The target was an HdeA/HdeB family protein from Asticcacaulis, with this sequence: MFGRLVMGMMLVAGAAQAQTAVPPAPVPQSSKQELEEFAKGCAAVYLMAADTAKGDDLSQAMVRGASTVDYYRQSTGLTAEQVNQAITDMRDRLTERLARNPQPSLKELRANCDAAFSRAGG

The starting binder was a nanobody, numbered sequentially along its chain: QVQLVESGGGLVQAGGSLRLSCAASGSDFSRMTFGWYRQAPGKQRELVAAITGGGNTVYADSVKGRFTLSRDNAKNTVYLQMNSLKPEDTAVYYCNVQARGAYWGQGTQVTVSS

A model of the two together, with the target as the first chain:
Amino acid sequence: MFGRLVMGMMLVAGAAQAQTAVPPAPVPQSSKQELEEFAKGCAAVYLMAADTAKGDDLSQAMVRGASTVDYYRQSTGLTAEQVNQAITDMRDRLTERLARNPQPSLKELRANCDAAFSRAGG
Amino acid sequence: QVQLVESGGGLVQAGGSLRLSCAASGSDFSRMTFGWYRQAPGKQRELVAAITGGGNTVYADSVKGRFTLSRDNAKNTVYLQMNSLKPEDTAVYYCNVQARGAYWGQGTQVTVSS
Repeated sequence: MFGRLVMGMMLVAGAAQAQTAVPPAPVPQSSKQELEEFAKGCAAVYLMAADTAKGDDLSQAMVRGASTVDYYRQSTGLTAEQVNQAITDMRDRLTERLARNPQPSLKELRANCDAAFSRAGG
Repeated sequence: QVQLVESGGGLVQAGGSLRLSCAASGSDFSRMTFGWYRQAPGKQRELVAAITGGGNTVYADSVKGRFTLSRDNAKNTVYLQMNSLKPEDTAVYYCNVQARGAYWGQGTQVTVSS
């Protein structure tokens, strides 16, 4: 459920913010709140993945993580401190969940996040 | 809460060197993954280098062999040593901790004259 939301909005929003103009958000069937929860989760997943990643995989986790955090901040309107707290809390929850039940794995959770970056995931 | 302070920028001639510092406040520094990014006028911000808590590093192709990223856990500081600087390295450089302070503060200006 958590990793099933369409992430095209995040990719589009991140790209537009970084390069040109903000395009219209994609109109998925997901609510704004559902997309924000997915983004918070993916930001935490990229944070955790970066801890053990290397080479191009580390570079991708850093770039996608930053884009995901920027989307979450812009969509929620939260301060940087509030965003940091929310993502840190999510990371701590995911860390505890993985220690108790390793499925779905961090790799699987990341794959769901990467799929939202459809152009980059190629 | 984590706060980051970038420093060490300045004006330097091509071929010269600078060392940027990113001082972090807060606990858990040794597990943090840090990234240095740069943004030149009219350009997209790009990742320059990153270092994990475990010491793994990655560099943009344009800086490989010239830039070295290191961390000093005793000082809660990450360093970017920039050697053989070129005019195209001119940018504002930002330090960021992924997800723990998605702050894009003022950064530190690096200007490389020919």

All structures and outcomes here were computed predictions, not experimental measurements.

The first round changed the binder's Asn56 to Ser, in CDR2, and predicted affinity stayed about level. Asparagine had rested against the target's Lys54, which the shorter serine only grazed. Framework Arg45 gained a salt bridge to target Asp70, while CDR3 lost contacts with target Leu47 and Asn84. The starting design remained the template, the best so far and the basis for the next round.

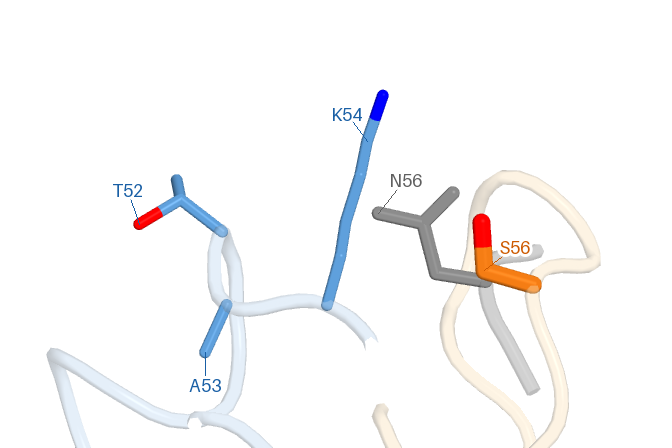
Asn56 to Ser near target Ala53 and Lys54, with the old side chain gray, the new one orange and target residues blue. In every panel, a dashed line is a polar contact in that particular model; only those that persist from model to model count as bonds in the text.

Next came Ala50 to Leu in the binder's CDR2, which scored far below the template. The alanine had sat against target Met62, and with leucine the binder could not be placed reliably. Perhaps there was little room beyond a methyl group.

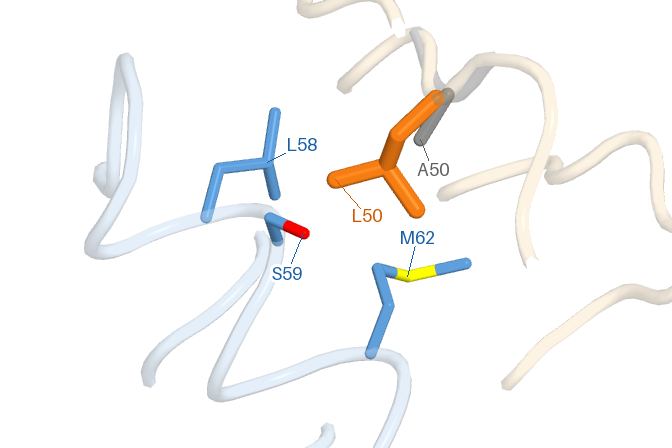
Ala50 to Leu, overlaid on the template's pose, beside target Leu58, Ser59 and Met62.

Round three combined Thr33 to Gln, Thr52 to Asp and Tyr103 to Phe, one in each binder CDR, for a large predicted loss. Thr33 had touched target Ala50 and Met62, Thr52 target Leu58, and Tyr103 target Ala80. No dependable complex emerged, and no single mutation could be blamed.

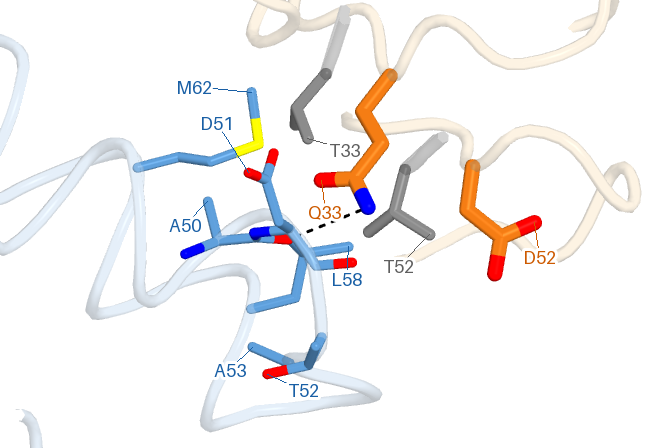
Thr33 to Gln and Thr52 to Asp near target Ala50, Asp51, Leu58 and Met62.

Changing the binder's Gly35 to Thr, in CDR1, was strongly disfavored by the calculation. Glycine had just reached target Met62, and threonine left the binding mode uncertain. A branched side chain may have crowded the methionine or strained the binder's backbone.

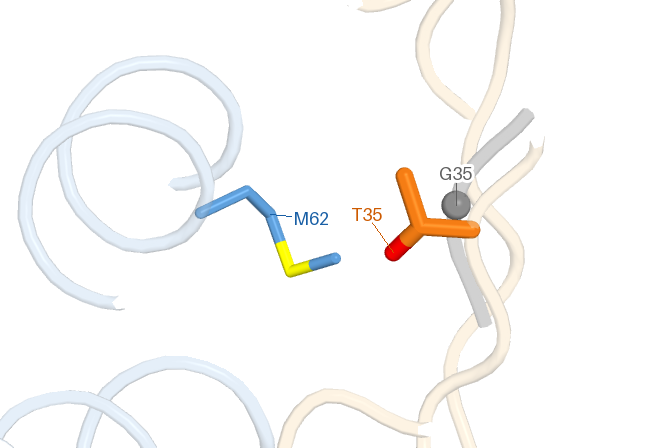
Gly35 to Thr beside target Met62.

With Ala50 to Met in the binder's CDR2, plus Ala99 to Met and Gly101 to Ser in CDR3, predicted affinity fell steeply. The alanines had met target Met62 and Leu47 respectively, while the glycine had no regular partner. The variant found no convincing placement, possibly because of its added bulk.

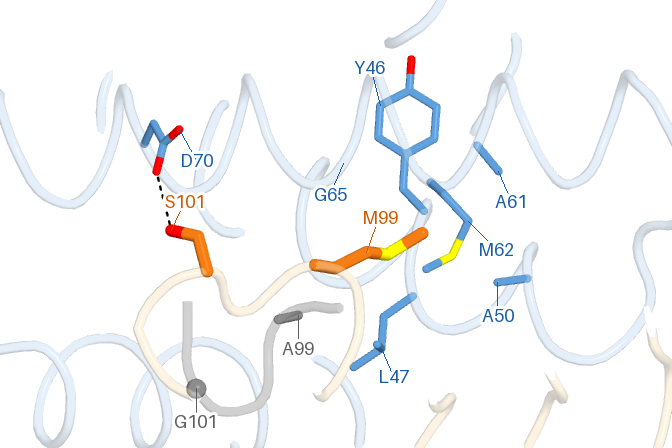
Ala99 to Met and Gly101 to Ser near target Leu47, Met62, Gly65 and Asp70.

Round six changed the binder's Tyr103 to His, in CDR3, and scored below the template. Tyrosine had lain against target Ala80, whereas histidine only brushed target Ala80, Glu81 and Asn84. Binder Gln98 also lost its hydrogen bond to the backbone of target Ala61. The smaller ring probably covered this patch less well.

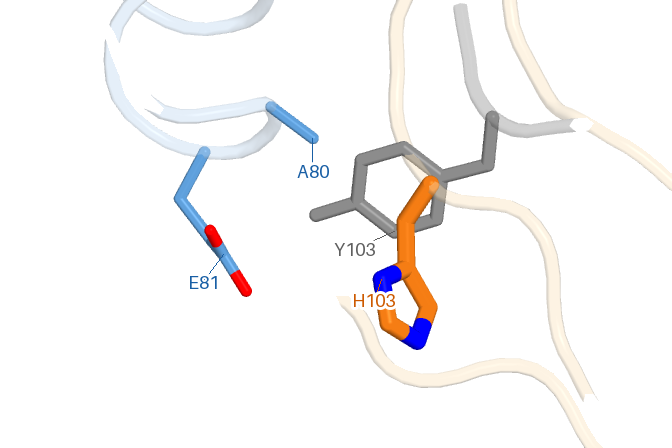
Tyr103 to His beside target Ala80 and Glu81.

The binder then took Asn56 to Trp, Ala99 to Ser and Arg100 to Asn together, at a large predicted loss. The original residues had contacted target Lys54, Leu47 and Asn84 respectively. Replacing Arg100 removed a positive charge near target Arg91, but the modelled complex was too uncertain to reveal any benefit.

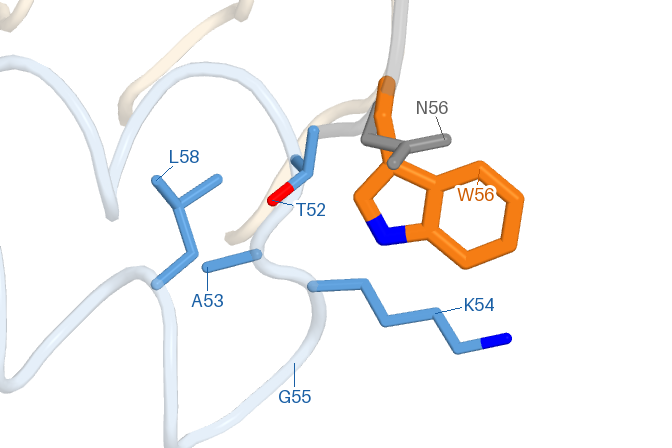
Asn56 to Trp, overlaid on the template's pose, near target Lys54, Gly55 and Leu58.

In round eight, the binder mutations Ala50 to Asp, Val58 to Phe and Ala99 to Val were heavily disfavored by the calculation. Val58, in CDR2, had touched target Gly55, Leu58 and Ser59, and the alanines target Met62 and Leu47. No trustworthy arrangement remained; a buried charge or crowding could have been responsible.

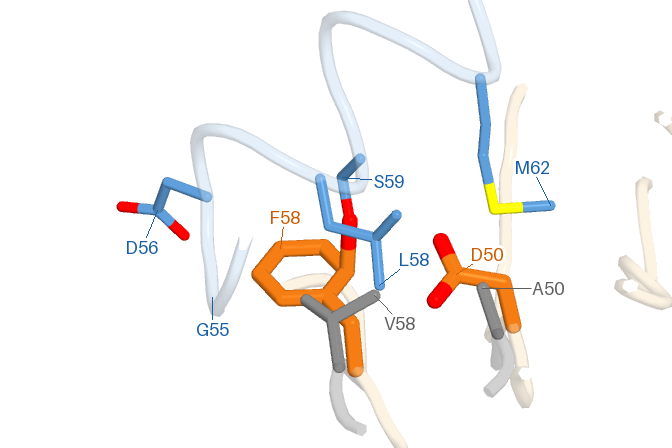
Val58 to Phe and Ala50 to Asp near target Gly55, Leu58, Ser59 and Met62.

Asp28 to Asn and Arg31 to Trp in the binder's CDR1, joined by Tyr103 to Trp, scored far below the template. Asp28 and Arg31 had made glancing contact with the oppositely charged target Arg91 and Asp51, and Tyr103 had met target Ala80. Losing those charges may have mattered, but the variant's position was unresolved.

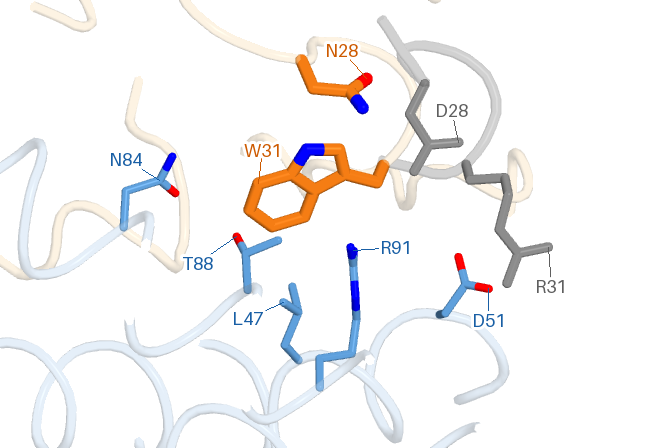
Arg31 to Trp and Asp28 to Asn near target Asp51, Thr88 and Arg91.

Round ten changed the binder's Gly101 to Ala and was essentially neutral in the calculation. Where glycine had lacked a steady partner, the new methyl group skimmed target Val69, while binder Ala99 lost contact with target Leu47. The template was kept.

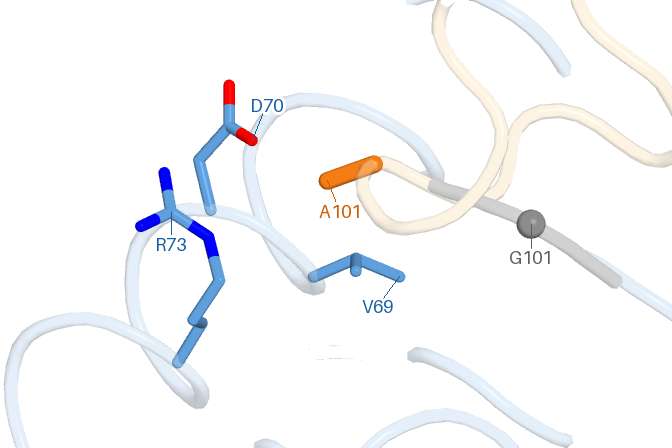
Gly101 to Ala near target Val69, Asp70 and Arg73, with the template overlaid on the new pose.

When the binder's Thr52 was changed to Met, predicted affinity fell. Both side chains contacted target Leu58, but the binder shifted. Its Asn56 left target Lys54, its Ala99 left target Leu47, and its Gln98 lost the hydrogen bond to target Ala61. The longer side chain apparently fitted only at a cost elsewhere.

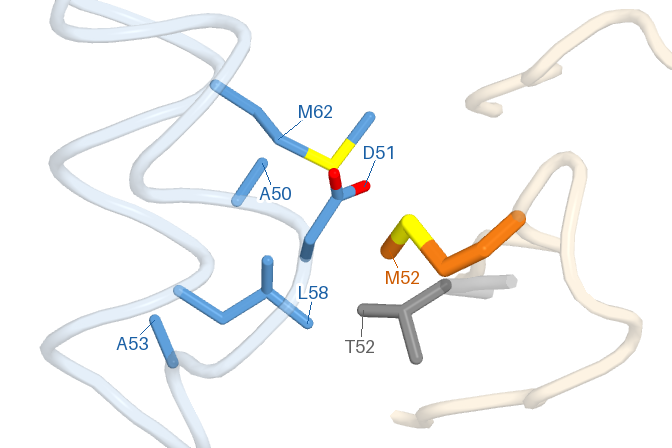
Thr52 to Met near target Ala53, Leu58 and Met62.

Round twelve brought Asp28 to Gly, Gly35 to Arg and Arg100 to Tyr into the binder, for a large predicted loss. The old residues had lightly touched target Arg91 and Met62 and leaned on target Asn84. No credible complex formed. Crowding at position 35 would have echoed round four, but was not tested separately here.

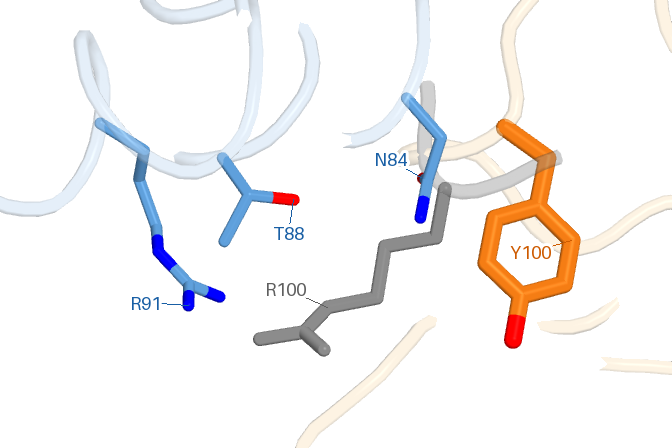
Arg100 to Tyr, overlaid on the template's pose, near target Asn84, Thr88 and Arg91.

The next round changed the binder's Asn56 to Asp, and predicted affinity rose. Direct contact with target Lys54 became lighter, although a negative charge near lysine may have helped. Binder Arg45 gained the salt bridge to target Asp70, as it had with serine to no net benefit. Binder Trp104 reached target Ala66, and binder Gln98 traded target Ala61 and Met62 for a hydrogen bond to target Asp51. This variant became the template.

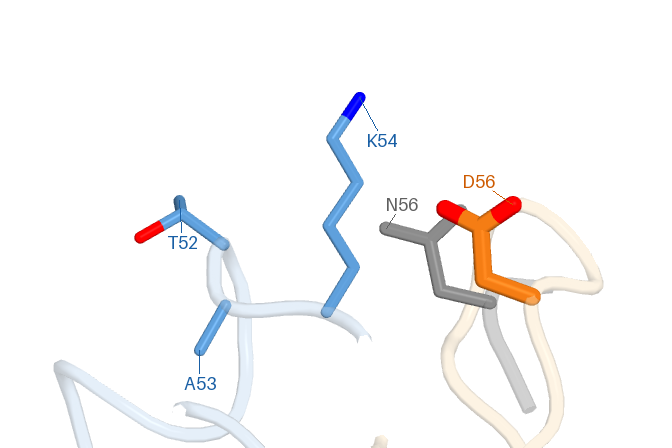
Asn56 to Asp beside target Thr52, Ala53 and Lys54.

On that background, Ala99 to Ser in the binder gave a predicted gain. Alanine had by then been contacting target Met62 and Gly65; serine only brushed target Leu47 and Thr88. The backbones of binder Gly101 and Ala102 gained hydrogen bonds to target Asn84, although binder Thr33 lost its bond to target Ala50, and binder Tyr37 left target Met62 and Ala66. The benefit seemed to come from resettling CDR3, and Ser99 joined the template.

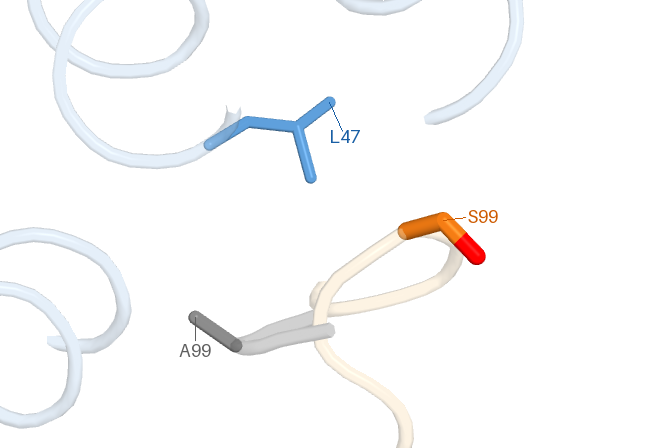
Ala99 to Ser near target Leu47, with the preceding template overlaid on the new pose.

Round fifteen combined the binder's Phe34 to Leu, Gly101 to Asp and Ala102 to Leu, and scored far below the template. The binder moved, and position 34, in CDR1, lost its faint contact with target Met62. Leu102 held target Asn84 but left target Ala80 and Val83. Asp101 gave up glycine's bond to target Asn84 and lay against target Val69, near target Asp70, whose salt bridge to binder Arg45 disappeared. Repulsion between the aspartates plausibly contributed.

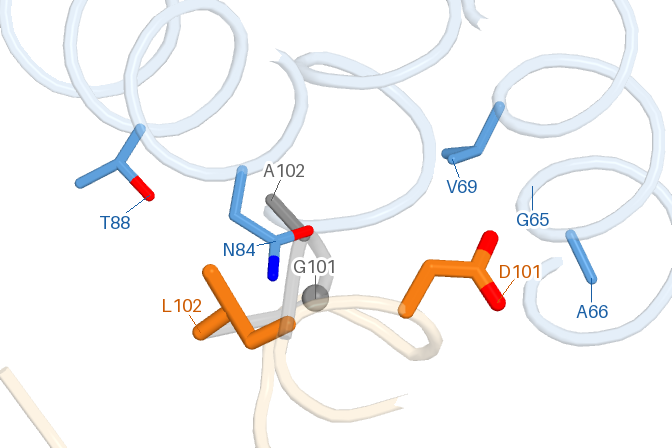
Ala102 to Leu and Gly101 to Asp near target Val69 and Asn84, with the template overlaid on the new pose.

Gln98 to Trp, Gly101 to Leu and Ala102 to Trp, all in the binder's CDR3, were strongly disfavored by the calculation. Trp98 spread over target Leu47, Ala50, Met62 and Gly65, and Trp102 over target Leu47, Val69 and Asn84. However, position 98 lost its hydrogen bond to the backbone of target Tyr46, and positions 100 and 101 let go of target Asn84. The added nonpolar surface apparently did not compensate.

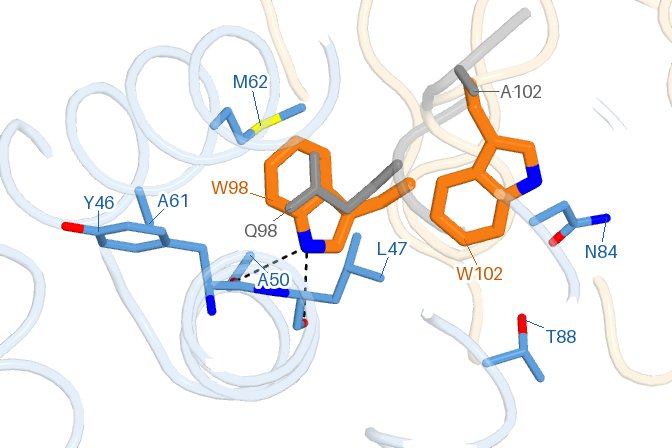
Gln98 to Trp and Ala102 to Trp near target Tyr46, Leu47, Met62 and Asn84.

Round seventeen changed the binder's Val58 to Ser, Gln98 to Asn and Ala102 to Ser, and scored above the template. Ser58 stayed against target Gly55 and Leu58 and added a hydrogen bond to target Ser59. Asn98 kept target Leu47 and Met62 but released target Tyr46 and Ala50, while Ser102 retained only the backbone bond to target Asn84. As the binder shifted, its Thr33 and Ser99 gained hydrogen bonds to target Asp51 and Arg91, and its Arg100 and Gly101 left target Asn84. Better polar pairing may have explained the gain, and all three mutations were kept.

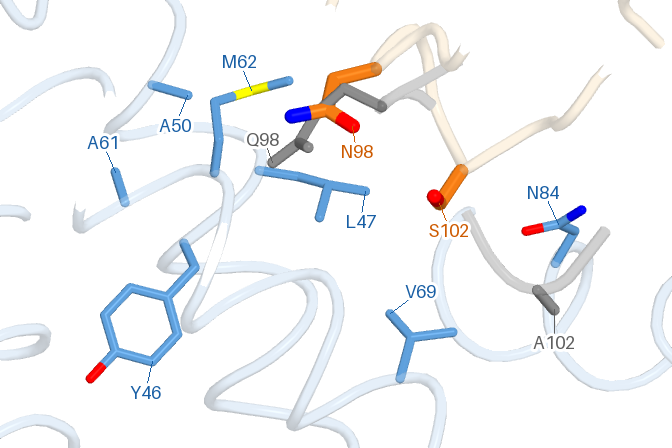
Gln98 to Asn and Ala102 to Ser near target Leu47, Met62 and Asn84.

That design was the best overall and scored far above the start in the calculation. It carried Asp56, Ser58, Asn98, Ser99 and Ser102: QVQLVESGGGLVQAGGSLRLSCAASGSDFSRMTFGWYRQAPGKQRELVAAITGGGDTSYADSVKGRFTLSRDNAKNTVYLQMNSLKPEDTAVYYCNVNSRGSYWGQGTQVTVSS

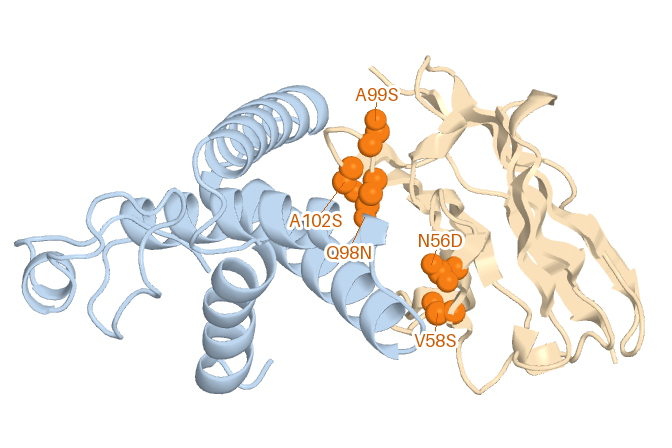
The final complex, with the target pale blue, the binder pale orange and side chains differing from the start as orange spheres.

So what did this target want? The predictions favored compact binder residues around target Leu58 and Met62, namely Thr33, Gly35, Ala50 and Thr52, with Asn98 against target Leu47 and Met62. The framework took part too: Leu47 met target Ser59 and Val63, Tyr37 hydrogen-bonded to the backbone of target Met62, and Arg45 formed a salt bridge with target Asp70.

Around that core, they favored complementary charges and small polar residues. Binder Asp56 sat by target Lys54, Arg100 paired with target Asp92, and Ser58 bonded to target Ser59. The backbones of binder Ser99, Arg100 and Ser102 bonded to target Arg91, Thr88 and Asn84, with the binder's Tyr103 against that asparagine.

They disfavored the larger residues tried at binder positions 35, 50 and 52, and histidine at 103. Less certainly, since those mutations came in groups, they also argued against a bulkier CDR3 and a negative charge near target Asp70.